# Mutating a nanobody against a PTS EIIA type-2 protein

Our target was a PTS EIIA type-2 domain-containing protein from Bacillaceae.

Target sequence: MNNLLNLTQIKLDQNLSSQQEVFELISQIAVDHGIANSKQEVIDGLKHREEESTTGFQDGFAIPHTQTSAITKPGIVVVSSNDGIEWESLDEKPARFFISLLIPEEEVGTTHIKALASLSRMLIHDDKREKLLNAESADTVYETINEALNQ

Starting nanobody, numbered sequentially along the chain: EVQLLESGGGLVQPGGSLRLSCAASGRTFSIDAMGWFRQAPGKGREFVATINWLIGYPYYGDSVKGRFTISRDNSKNTAYLQMNSLRAEDTAVYYCAANRYFGFGKIKEDKVDYWGQGTQVTVSS

Nothing here was measured: structures and binding outcomes alike were computational predictions.

## 1. F102R/G103A

We began in the binder's CDR3 with F102R/G103A. F102 lay against the target's H65, L116 and S120, its backbone hydrogen-bonded to R49, while G103 only grazed R49, S53 and T54.

Binding was evaluated for the pair, which hurt it badly in the prediction. No reliable pose emerged. Burying a charge or crowding the glycine's spot could each explain that.

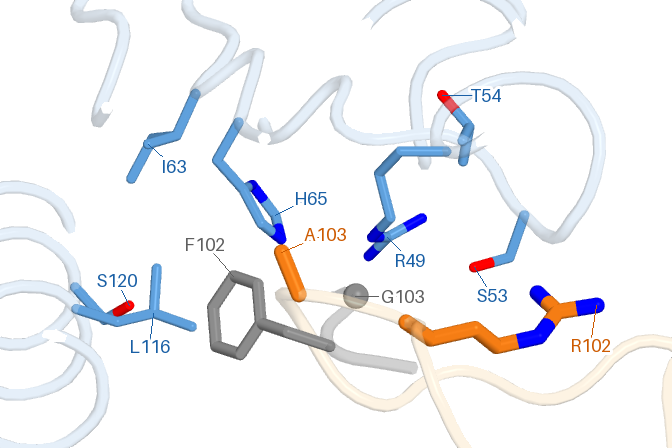
F102R/G103A near target R49, H65, L116 and S120, with old side chains gray, new ones orange and target residues blue. The close-ups each come from a single predicted structure, whose polar contacts are dashed; the text follows the consensus of the predictions, so the two can differ.

## 2. Y101W/F102Q

Next came Y101W/F102Q, also in CDR3. Y101 rested on the target's helical R49 and E52, beside F102.

The predicted verdict: a large setback. Again the complex could not be placed with confidence. Glutamine may have been too polar to replace a phenyl ring, but this round could not separate the mutations.

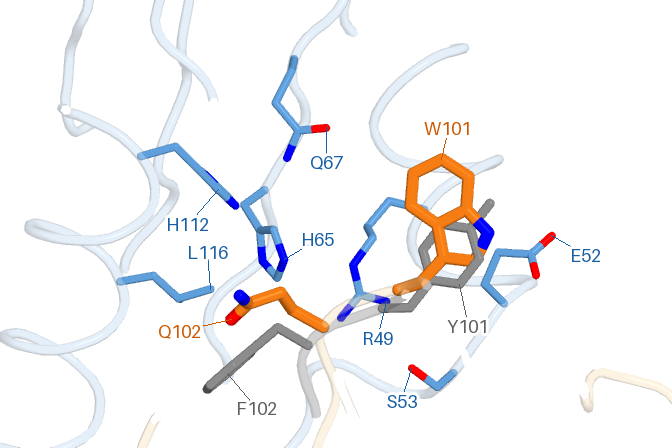
Y101W/F102Q with target R49, E52, H65 and L116.

## 3. I55F

In CDR2, I55F replaced an isoleucine nestled against A117, S120, R121 and I124 of a target helix.

Relative to the parent sequence, it made a far poorer predicted binder. With no trustworthy pose, we could only suspect that the ring was too bulky there.

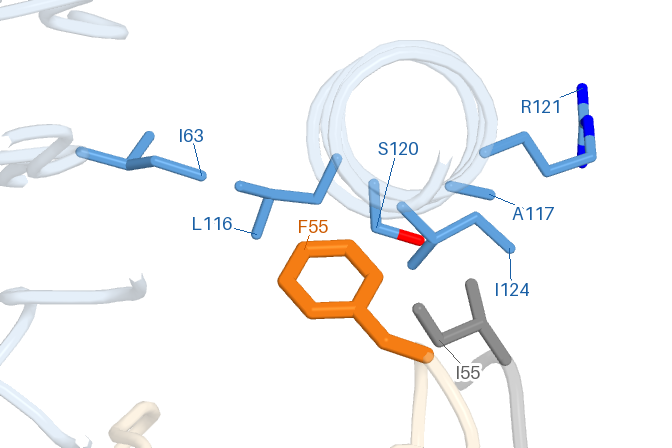
I55F with target A117, S120, R121 and I124.

## 4. F104W

F104W enlarged a CDR3 ring that sat among the target's F57, I63, L90 and S120.

This mutation helped predicted binding and gave us a new parent sequence. Tryptophan kept those contacts, reached T55 and L123, and hydrogen-bonded to the T55 backbone. The binder's F102 also gained a backbone hydrogen bond to target S53. The indole probably filled the pocket better while offering an NH that phenylalanine lacks.

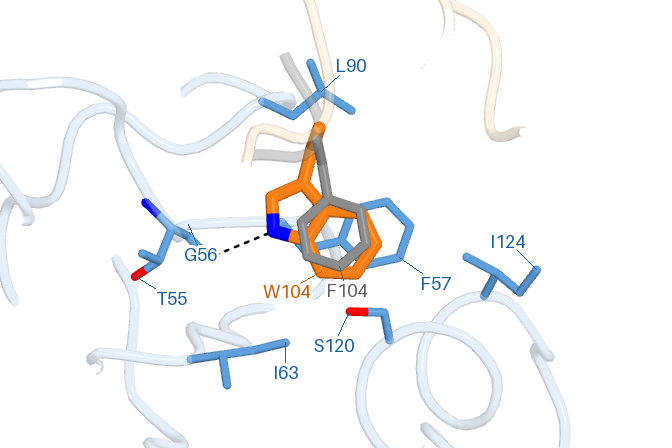
F104W with target T55, F57, I63, L90 and S120.

## 5. F102M

F102M changed the ring lying on target H65, L116 and S120.

The computed result was a setback. Methionine held only L116 and the backbone bond to R49, losing the bond to S53. Being hydrophobic was apparently not enough without a broad, flat face.

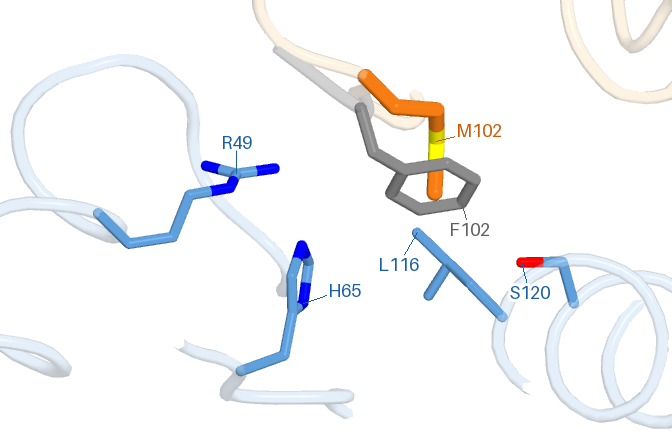
F102M with target R49, H65, L116 and S120.

## 6. W104L

W104L replaced the indole that spanned the target pocket from T55 to L123.

Against the parent sequence, the nanobody became a much weaker predicted binder. Leucine touched only target F57. The binder's Y57 lost F57, its Y59 lost L90, and its F102 lost the S53 bond. A large ring here seemed to brace the surrounding interface.

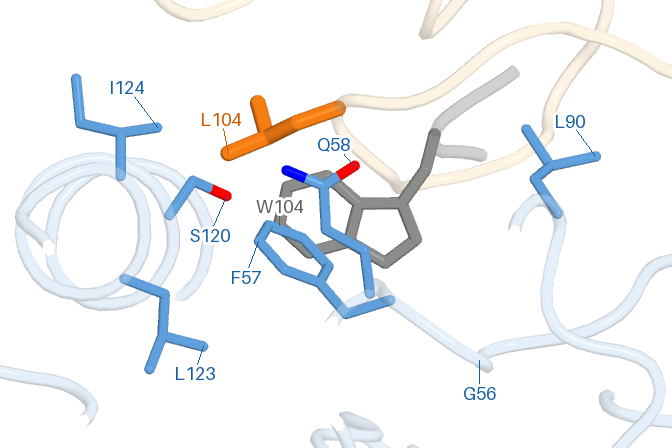
W104L with target F57, L90, S120 and L123.

## 7. N99H

N99H altered a CDR3 residue with no lasting hold on the target.

When evaluated, it helped modelled binding, so it joined W104 in the parent sequence. Histidine hydrogen-bonded to the backbone of target E52, probably reaching a partner that asparagine could not.

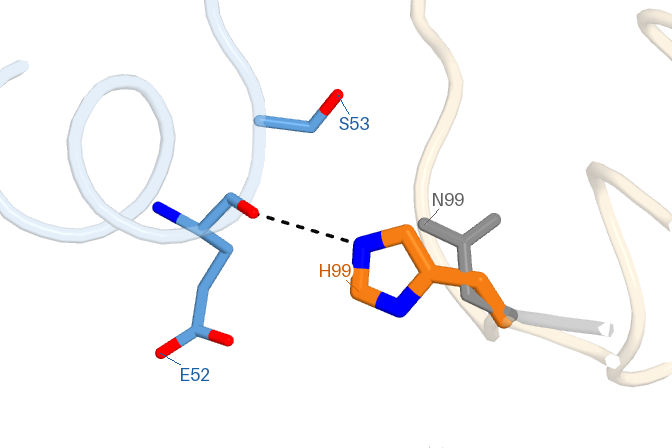
N99H with target E52 and S53.

## 8. L54P

Back in CDR2, L54P replaced a leucine leaning on the target's L116 and A117.

In summary, this was a predicted setback. Proline kept both contacts, but the binder's W104 lost target L123. Its rigid backbone may have shifted how the nanobody sat.

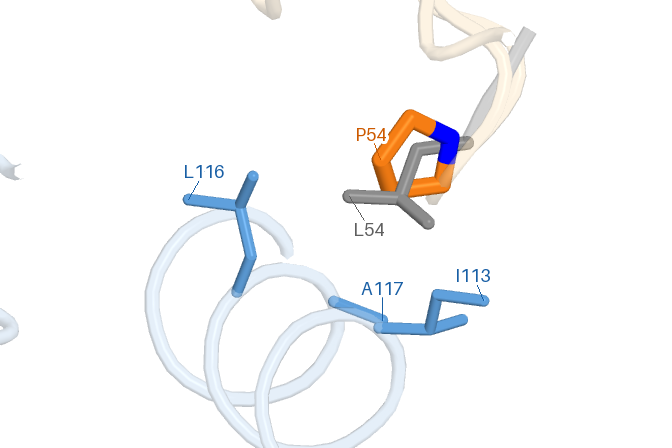
L54P with target I113, L116 and A117.

## 9. D113N

D113N removed a negative charge from a CDR3 position that made no consistent target contact.

The result was an essentially equivalent predicted binder, and the parent sequence stayed. Asparagine found no partner either, so this charge seemed to matter little.

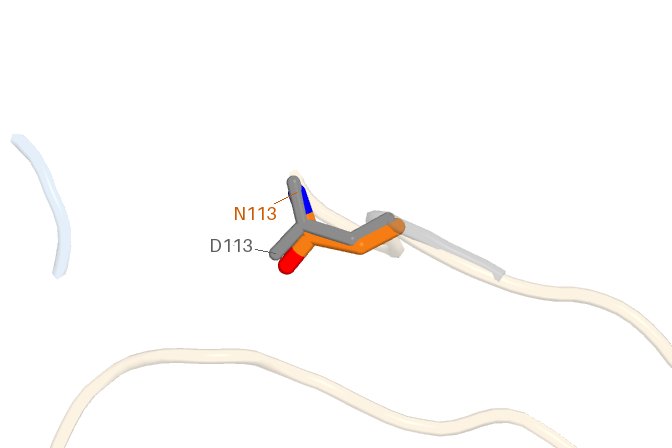
D113N, with no target residue close enough to be drawn.

## 10. Y101W

Then came Y101W alone, replacing the tyrosine on target R49 and E52.

It neither helped nor hurt predicted binding appreciably, and was not kept. Tryptophan retained both contacts and added a hydrogen bond to E52, so either ring seemed to serve. That pointed to F102Q as the trouble in round 2, although the parent sequence had since changed.

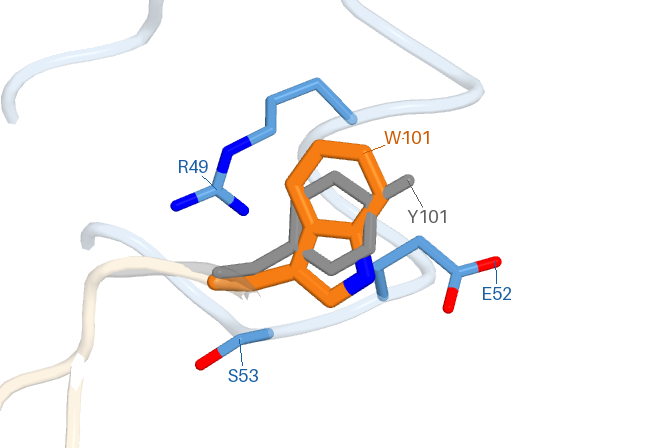
Y101W with target R49, E52 and S53.

## 11. F102G

F102G removed the side chain that by now touched target I63, H65, L116 and S120.

The prediction was a setback. Only the backbone bond to R49 survived, and the binder's W104 lost target I63 and L123. The two rings likely supported each other.

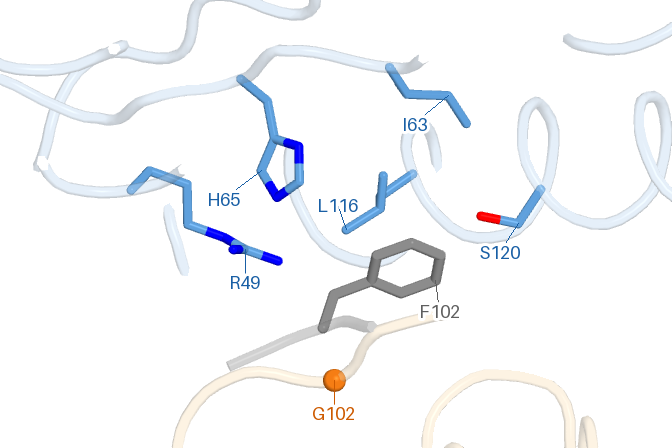
F102G with target R49, I63, H65, L116 and S120.

## 12. Y57F/D110E

Y57F/D110E paired two conservative mutations. The binder's Y57, in CDR2, lay against target F57, L90 and I124, while D110, in CDR3, had no regular partner.

Compared with the parent sequence, the computed binding was about equal, and neither mutation was kept. Phenylalanine preserved all three contacts and E110 made none, though W104 lost target I63. The tyrosine hydroxyl looked dispensable.

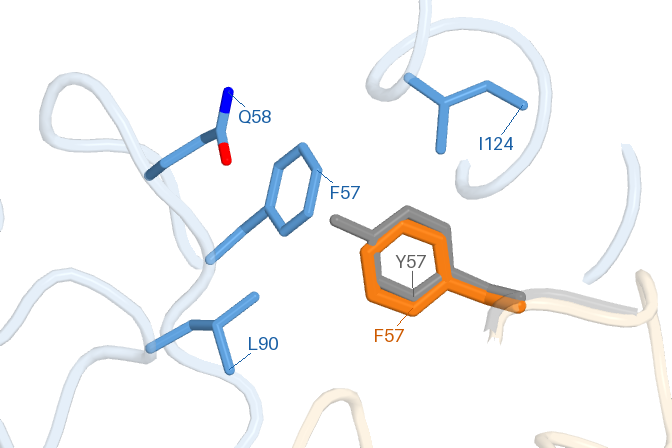
The binder's Y57F with target F57, L90 and I124.

## 13. H99N/D110S

H99N/D110S reverted the histidine bonded to the target's E52 backbone and changed the unengaged D110.

Together they hurt predicted binding. Neither new residue held the target. Given round 7, losing histidine was the likelier cause, though serine was never tested alone.

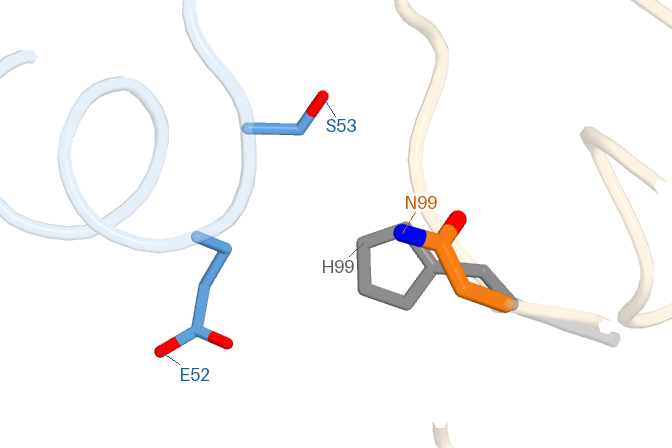
H99N with target E52 and S53.

## 14. Y57D

Y57D put a short acid in place of the binder's ring on target F57, L90 and I124.

The modelled outcome: a severe setback. Aspartate made no stable contact, the binder's H99 lost its E52 bond, and W104 lost L123. This greasy patch apparently needed a ring and gave a charge nothing to pair with.

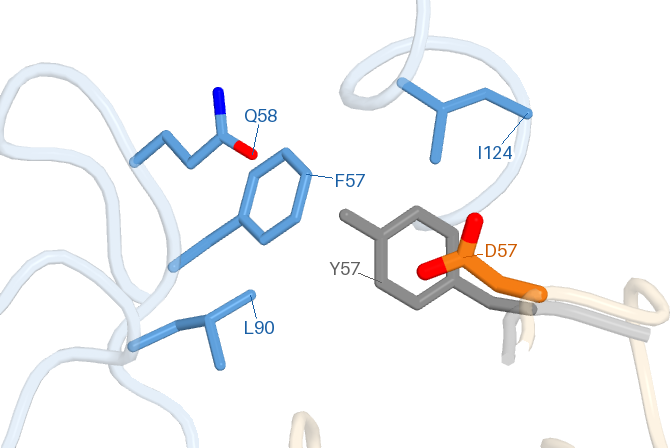
The binder's Y57D with target F57, L90 and I124.

## 15. D32K/A33I

In CDR1, D32K/A33I changed two residues, neither in steady contact with the target.

Relative to the parent sequence, the pair made a better predicted binder and was carried forward. K32 met target I113, presumably through its hydrocarbon stem, while I33 made no lasting contact.

Elsewhere, the binder's L54 traded L116 for I113, and I55 lost S120. H99 now rested on E52 and hydrogen-bonded to S53 instead of the E52 backbone. The loops seemed to have resettled, and neither mutation could be credited alone.

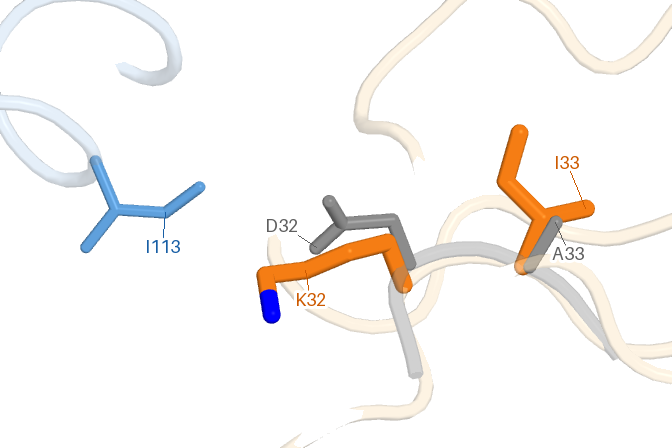
D32K/A33I with target I113.

## What the target wanted

The best design carried D32K/A33I/N99H/F104W. It had a confidently modelled interface and was predicted to bind far better than the start.

Final sequence: EVQLLESGGGLVQPGGSLRLSCAASGRTFSIKIMGWFRQAPGKGREFVATINWLIGYPYYGDSVKGRFTISRDNSKNTAYLQMNSLRAEDTAVYYCAAHRYFGWGKIKEDKVDYWGQGTQVTVSS

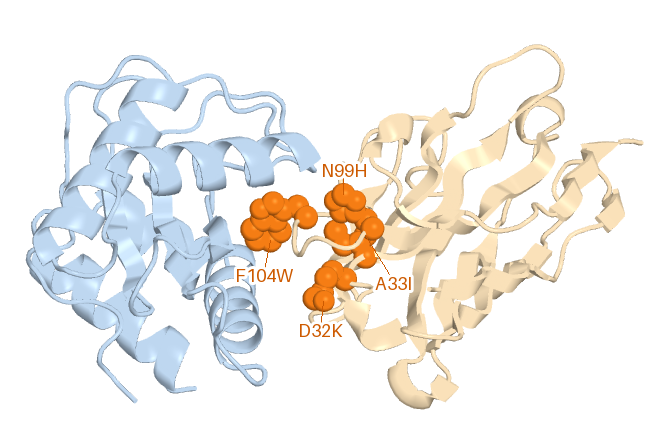
The final complex, with the target pale blue, the binder pale orange and the side chains that differ from the start as orange spheres.

Above all, the predictions favored aromatic rings at three binder positions. At 104, tryptophan did best, filling the pocket of target F57, I63, L90 and L123 and bonding to the T55 backbone. At 102, phenylalanine against target L116 and S120 outdid every replacement tried. At 57, tyrosine or phenylalanine covered target F57, L90 and I124.

Around that core, the predictions favored histidine at binder position 99, beside target E52 and S53, and accepted tyrosine or tryptophan at 101. Along the target helix they favored the aliphatic L54 and I55, with K32 and I33 as a pair. The binder's K108 and K111 formed salt bridges to target E88 and E52, and K106 bonded to the E88 and S89 backbone, but these lysines were never varied.

The computed results argued against smaller or non-aromatic side chains at binder positions 102 and 104, an acid at 57, a bulky ring at 55 and proline at 54.